Mutations in a minibinder against a Corynebacterium MarR family protein

The starting design is a 64-residue minibinder that lays its second and third helices against a mostly helical surface of its target, a MarR family protein from Corynebacterium.

Target sequence: MQDVPWLSDEEQRLWRSILNAKRAVDRSIDLQLQDSLDISTADFSVLVVLSEAEDNVVRMRTLCESLEWDRSRMSHQITRMERRGLVTKERCACDNRGIDVTLTEHGRTVIEKAAPNHVKLVRHVLFDVLGENIDYQGISAVLDKIAETANATVTDSVDGQAE

Starting binder: PSLFDRLSDEEVVALVYAHFGGGNPPFMYLLAYLRQLANAEGATEEQYDRVLKALRREWHRRRQ

The predicted pose of the binder on its target:
Amino acid sequence: MQDVPWLSDEEQRLWRSILNAKRAVDRSIDLQLQDSLDISTADFSVLVVLSEAEDNVVRMRTLCESLEWDRSRMSHQITRMERRGLVTKERCACDNRGIDVTLTEHGRTVIEKAAPNHVKLVRHVLFDVLGENIDYQGISAVLDKIAETANATVTDSVDGQAE
Amino acid sequence: PSLFDRLSDEEVVALVYAHFGGGNPPFMYLLAYLRQLANAEGATEEQYDRVLKALRREWHRRRQ
């Protein structure tokens, strides 16, 4: 019989609280983007990457790498966004096979409006609830350690499979 | 004359960063604040675009 390190009731409560908070925050962000700007979280993610890029142009391959999406998903997403005037796509002048994705003026207006609304939501759902007496640095350190540990398990799995 | 007429692009970028206390905010914060500043000052889109390019260059410089 295996020795399973089952979670205690207190540990299980904390675990579920983390999952529930993440899910609720993500849902709130999705609804806000939809209601205020008629965009999805996927649209928002692409717009952020493009807004940061020099000349607001990014190769489709680079978008895939940045967002960790496969090419088929990215291609469909960009086509939908182009129909809505948020981006354009053009064949790269320096590469016969490459596709450049460019942020339009409309797409820029959308991301300009999204940022204040996003900040207001984050402050409302998290920082107004927590107040000033919370150890933000301590919380960040714990969450960073969790992410680091989880990412290491992914890296170890990929490296083991590659052998 | 507006702030965008009197100051260089780099001076406007410095004012934008000063608003955030000289930190390294996400670019979308800087972008949105620059738009608010441009609207308040009555800047043309040409002036906004010019400063935005300078802002983006500075943001990349600070990250590396």

On binder helix 2, Met28, Tyr29 and Ala32 cover a largely nonpolar patch formed by target Phe44, Ala115, Pro116, His118 and Val119. Helix 3 reaches the charged target residues Arg108 and Glu112 and the backbone around target Glu52. All structures and binding effects here are computed estimates that experiments would have to confirm. Each trial mutates the best design so far, called the template.

Trial 1 is F27P, in helix 2, where Phe27 rests on target Ser51 and Glu52. Its effect is to reduce predicted binding sharply. No reliable bound arrangement emerges, probably because proline both removes the ring and alters the helical backbone.

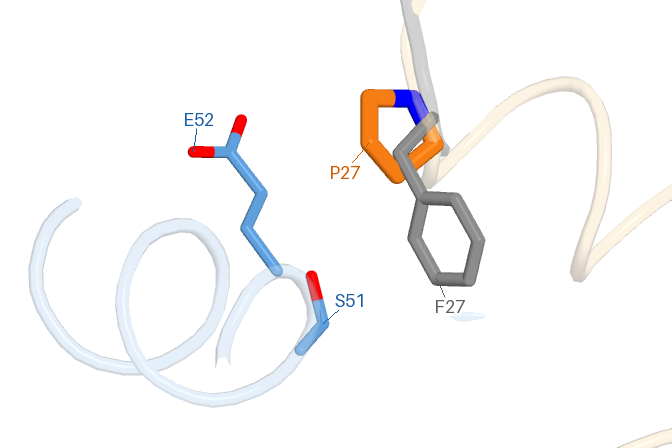
F27P beside target Ser51 and Glu52, with the old side chain gray, the new one orange and target residues blue. Throughout, dashed lines are the polar contacts of just the one model drawn; a bond that most other predictions lack is treated as absent in the text.

Trial 2 is Y48Q/D49W, in helix 3. Tyr48 touches target Arg108 and hydrogen-bonds to target Glu112, while Asp49 forms a salt bridge with that arginine. The model says the pair weakens the interface. Gln48 finds no lasting partner and Trp49 only grazes target Asn56, so either loss could be responsible.

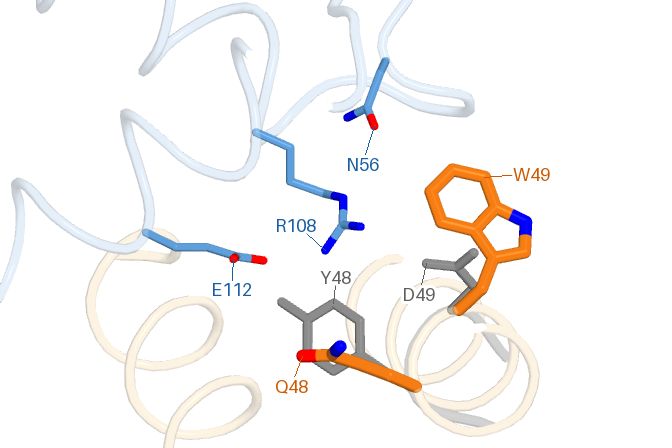
Y48Q/D49W with target Asn56, Arg108 and Glu112.

Trial 3, Y48I/R56S, replaces the same tyrosine along with Arg56, which lies against target Glu52 and hydrogen-bonds to the backbone of target Ser51 and Ala53. This variant is predicted to bind worse. Neither new residue engages the target much, and binder Glu45 loses its salt bridge to target Arg108. The shorter side chains probably cannot reach the old partners.

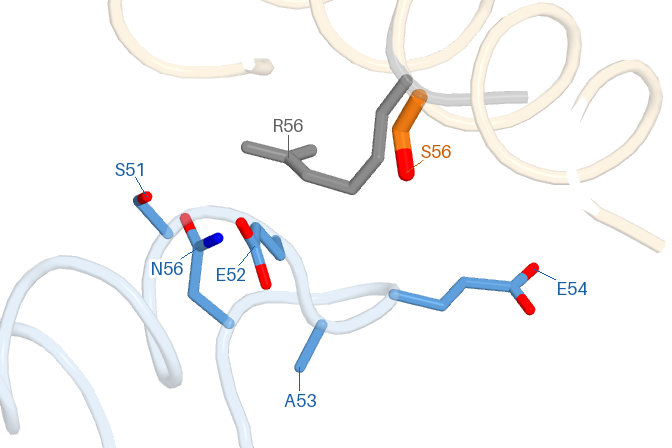
R56S with target Ser51 to Glu54 and Asn56.

Trial 4, R56Y, changes that backbone-binding arginine alone. The result is poorer predicted binding. Tyr56 bonds to the target's Ser51 backbone and Asn56, but the bond to target Ala53 and the binder's Glu45 salt bridge disappear. Arginine's several hydrogen-bond donors may suit this stretch better than a single hydroxyl.

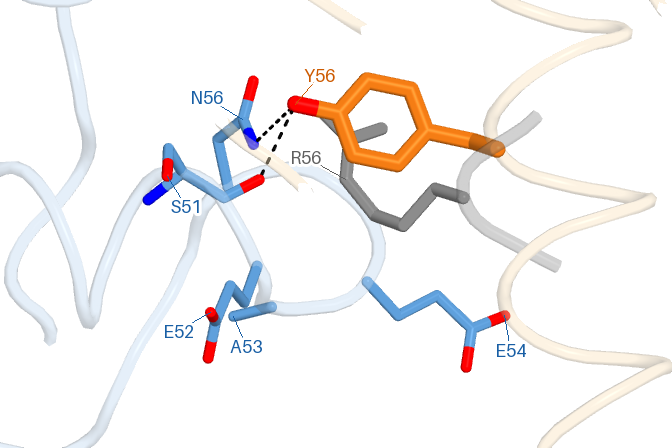
R56Y with target Ser51 to Glu54 and Asn56.

Trial 5 is E45D, in helix 3, where Glu45 pairs with target Arg108 close to the like-charged target Glu105. The modelled complex holds about as tightly as the template's, and the mutation is not kept. Asp45 makes no persistent contact, so the bridge may be worth little, or reduced repulsion may offset its loss.

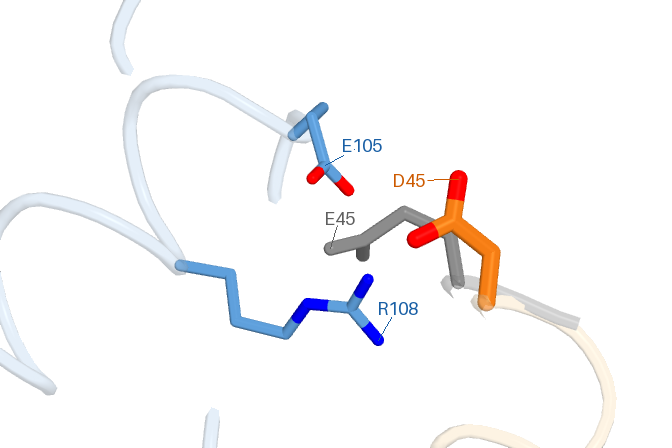
E45D with target Glu105 and Arg108.

Trial 6, F27H, swaps the ring lying on target Ser51 and Glu52. Predicted affinity decreases relative to the template. His27 keeps both contacts and adds a hydrogen bond to the target's Ser51 backbone, which suggests that a nonpolar ring is worth more here than the extra bond.

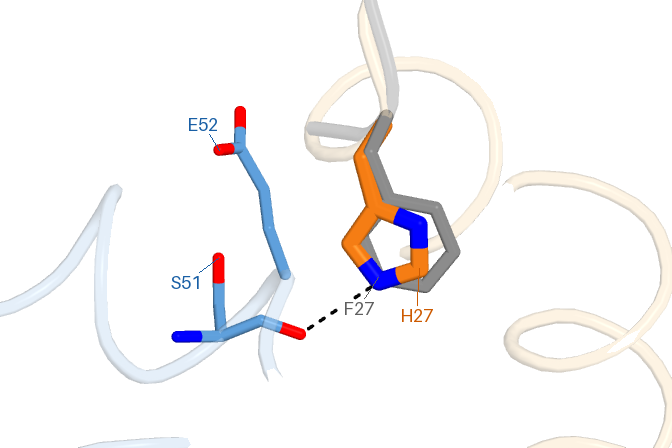
F27H with target Ser51 and Glu52.

Trial 7 is A32L, where Ala32 touches target Pro116. The mutation greatly reduces predicted binding. Leu32 still meets the proline, while binder Arg56 gains contact with target Ala53 and binder Glu45 loses its salt bridge. These modest shifts do not explain so large a drop.

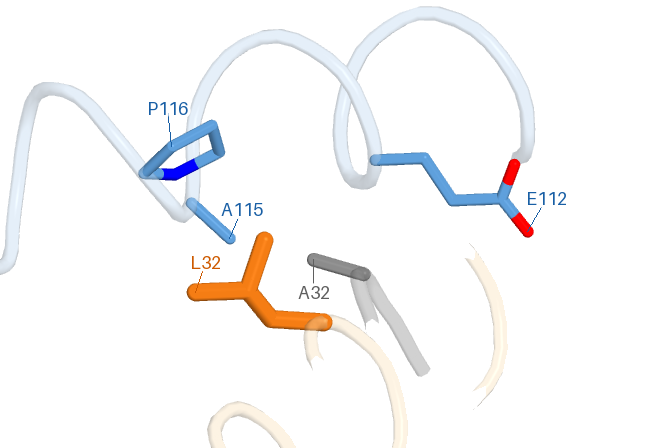
A32L with target Glu112, Ala115 and Pro116.

Trial 8 is Y29R, where Tyr29 leans on target Val119. The model says this severely weakens the interface, and it cannot place the binder with confidence. A charged side chain is probably a poor cover for the nonpolar valine.

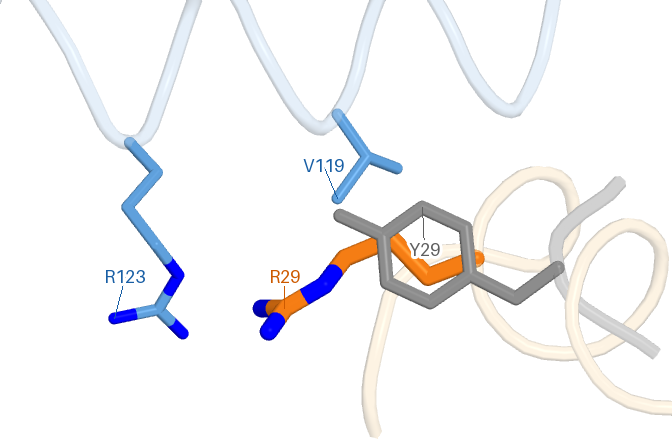
Y29R with target Val119 and Arg123.

Trial 9 is M28Y, where Met28 sits among target Phe44, Ala115 and His118. The variant is predicted to bind better and becomes the template. Tyr28 retains those neighbors and also reaches target Val48 and Ile111, so its broad ring appears to fill the nonpolar hollow more completely.

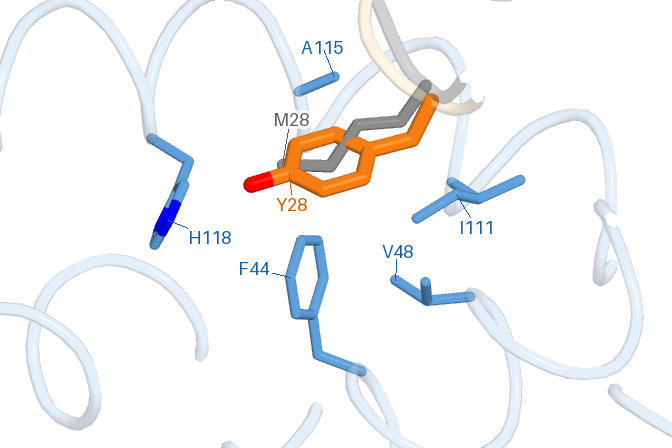
M28Y with target Phe44, Val48, Ile111, Ala115 and His118.

Trial 10 is L31Q/A32Y, in helix 2. Leu31 now touches target Ile111 and Glu112, and Ala32 touches target Pro116. The outcome is improved predicted binding, and both mutations carry forward. Gln31 keeps only the glutamate contact, Tyr32 spreads over target Ala115 and Pro116, and binder Tyr48 gains packing against target Glu112. The new ring is a plausible contributor, though the trial does not separate the two mutations.

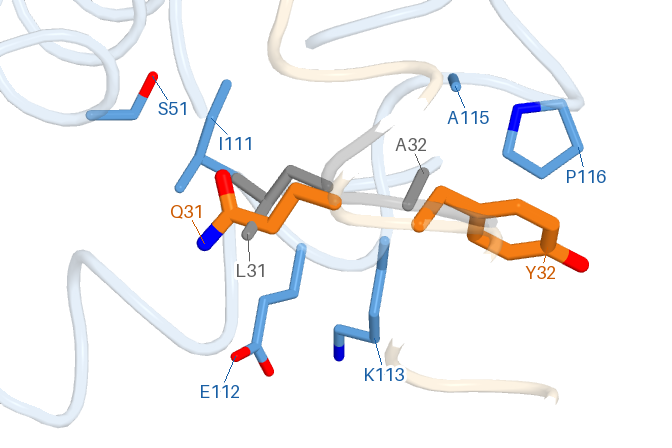
L31Q/A32Y with target Ser51, Ile111, Glu112, Lys113, Ala115 and Pro116.

Trial 11, Y29R/R56F, replaces the tyrosine on target Val119 and the arginine along target Ser51 to Ala53. The complex is predicted to hold far less tightly than the template's. No dependable placement is found, as with Y29R alone, so that mutation may be enough to account for the result.

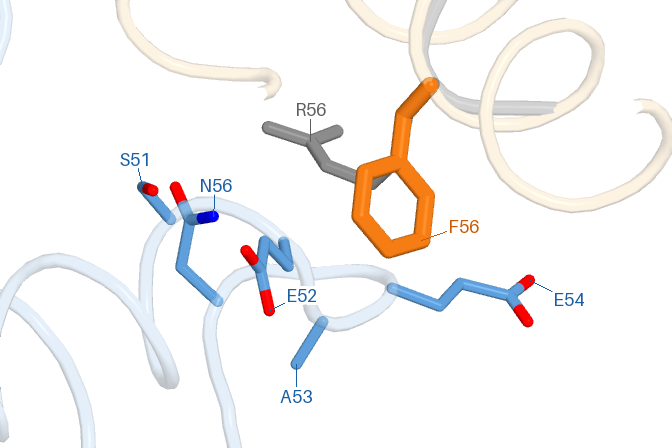
R56F, laid onto the earlier design's pose, with target Ser51 to Glu54 and Asn56.

Trial 12 is Y48P, at the tyrosine that touches and hydrogen-bonds to target Glu112. Computed affinity falls far below the template's. Pro48 has no stable contact, and helix 2 contacts rearrange, with binder Tyr28 leaving target His118. Besides removing the bond, proline probably distorts helix 3.

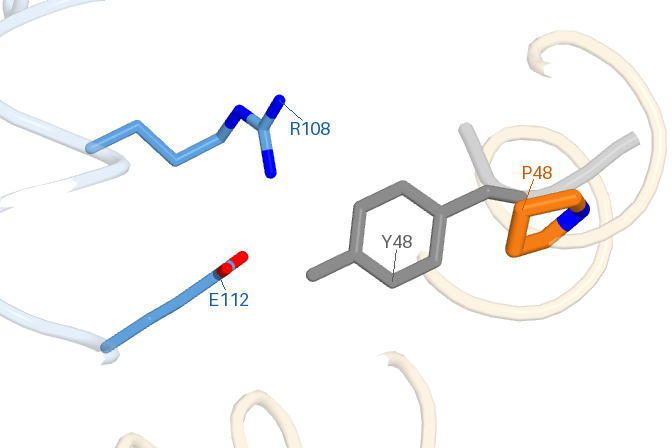
Y48P with target Arg108 and Glu112.

Trial 13 is Y32R, at the ring covering target Ala115 and Pro116. It cuts predicted binding steeply. Arg32 keeps both contacts and even bonds to the backbone of target Glu112, so the contacts alone do not explain the loss. Holding a charge against this nonpolar surface may be costly.

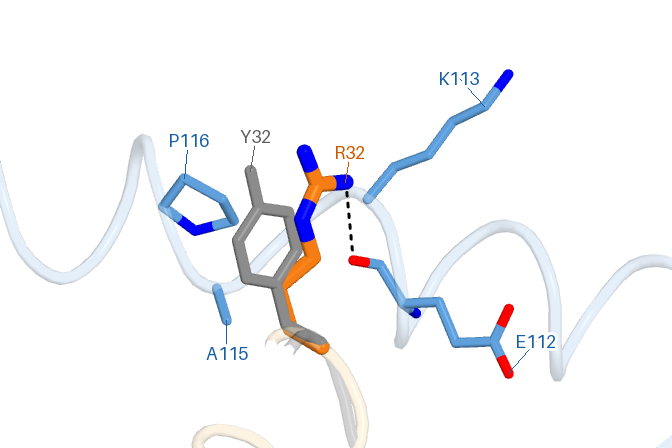
Y32R with target Glu112, Lys113, Ala115 and Pro116.

Trial 14 is Q31E, where Gln31 lies against target Glu112. According to the model, the interface weakens. Glu31 has nearly the same shape and keeps the contact, which points to repulsion between the neighboring negative charges.

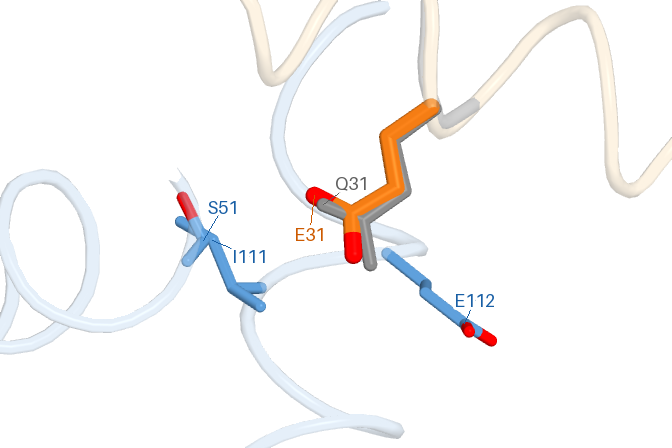
Q31E with target Ser51, Ile111 and Glu112.

Trial 15 is F27T/L52I. Phe27 rests on target Ser51 and Glu52, while Leu52, in helix 3, just brushes target Arg108. This variant is expected to bind much worse. Thr27 retains only target Glu52, Ile52 skims target Glu112, and binder Gln31 and Arg56 shift partners. Losing the ring is a likely cause given the other position 27 variants, but L52I may contribute.

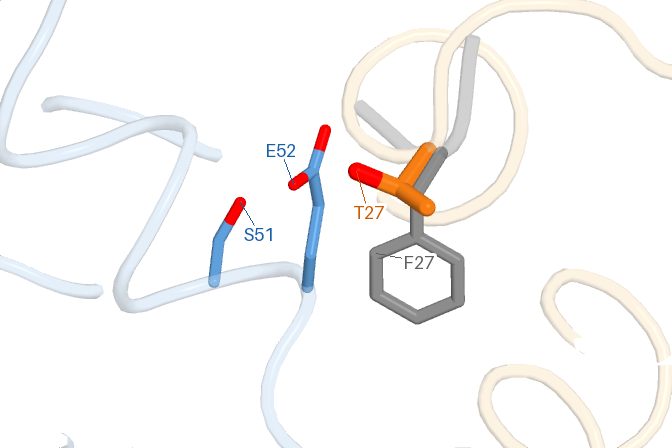
F27T with target Ser51 and Glu52.

Trial 16 is Y28R, at the ring surrounded by target Phe44, Val48, Ile111, Ala115 and His118. The upshot is far poorer predicted binding. Arg28 touches only target Phe44 and Ala115, and binder Tyr32 loses contact with that alanine. A slender, charged side chain presumably fills the hollow badly.

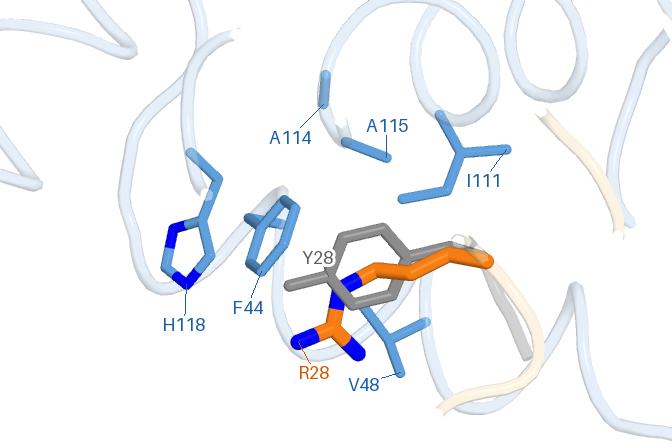
Y28R with target Phe44, Val48, Ile111, Ala114, Ala115 and His118.

Trial 17 is Q31M/D49L. Gln31 touches target Glu112, and Asp49 forms a salt bridge with target Arg108. The modelled complex holds more tightly, and this variant becomes the template. Met31 reaches target Ser51 and Ile111 as well as the glutamate, while Leu49 lies against the arginine. Added nonpolar packing seems to outweigh the lost bridge, though each mutation's share is unknown.

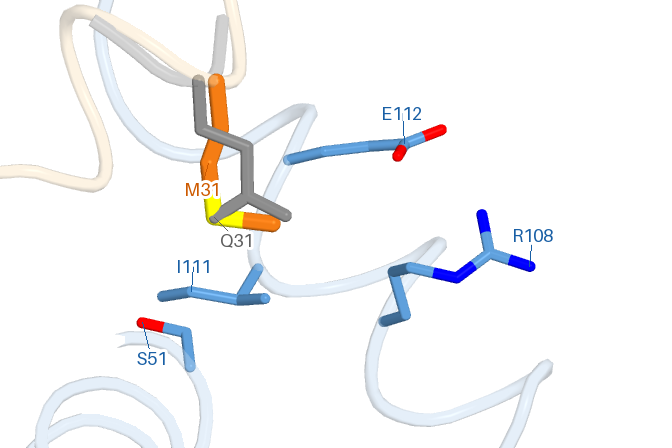
Q31M with target Ser51, Arg108, Ile111 and Glu112.

Trial 18 is Y32I/L49R. Tyr32 now covers target Lys113, Ala115 and Pro116, and Leu49 touches target Arg108. Predicted affinity drops far below the template's. Ile32 misses the lysine, Arg49 pairs with target Glu105 but sits near the positive target Arg108, and binder Tyr28 loses target Phe44 and Ile111. Disturbed packing and charge repulsion could both play a part.

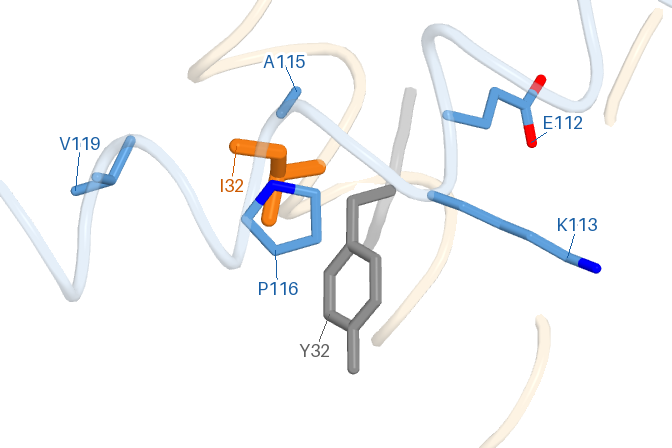
Y32I with target Glu112, Lys113, Ala115, Pro116 and Val119.

Trial 19 is E45L, at the glutamate that pairs with target Arg108 near target Glu105. The mutation reduces predicted binding. Leu45 loses the bridge and scarcely reaches target Glu105. Since aspartate also gives up the bridge at no evident cost, an acidic or polar side chain may matter more here than the direct pairing.

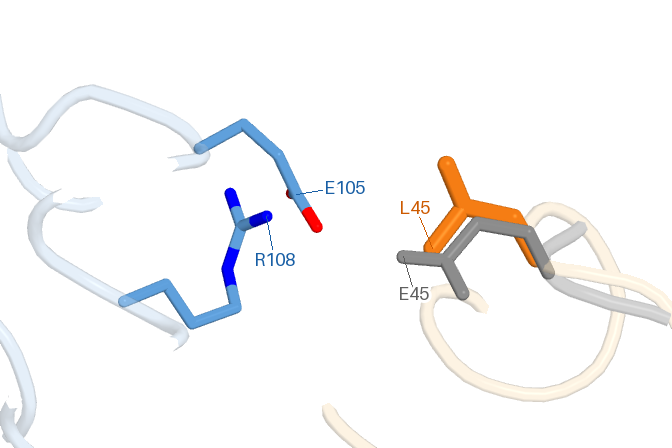
E45L with target Glu105 and Arg108.

The best design overall comes from trial 17. It carries M28Y/L31M/A32Y/D49L, has a confidently modelled interface and is predicted to bind far better than the starting design.

Final binder: PSLFDRLSDEEVVALVYAHFGGGNPPFYYLMYYLRQLANAEGATEEQYLRVLKALRREWHRRRQ

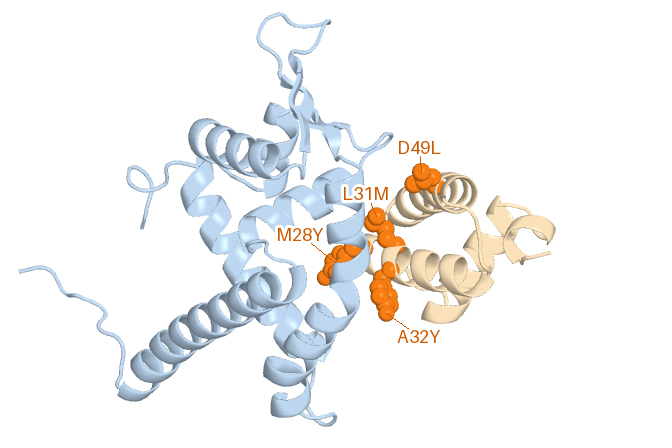
The final complex, with the target pale blue, the binder pale orange and side chains that differ from the start as orange spheres.

Against this target, the predictions favor a binder whose helix 2 presents broad, uncharged side chains. Tyr28 fills the hollow between target Phe44, Val48, Ile111 and His118, Phe27 covers target Ser51 and Glu52, and Tyr29 covers target Val119. Tyr32 over target Pro116, Met31 beside target Ile111 and, on helix 3, Leu49 against target Arg108 are also favored, although each arrives as half of a pair. Elsewhere, helix 3 does best with polar groups: Tyr48 bonding to target Glu112, Arg56 bonding to the backbone around target Ser51, and an acidic residue at position 45.

The predictions disfavor arginine at binder positions 28, 29 and 32, which face the nonpolar patch, and a negative charge at position 31, next to target Glu112. They also argue against proline in the contacting helices, smaller or more polar replacements for Phe27, and leucine, perhaps also isoleucine, at position 32.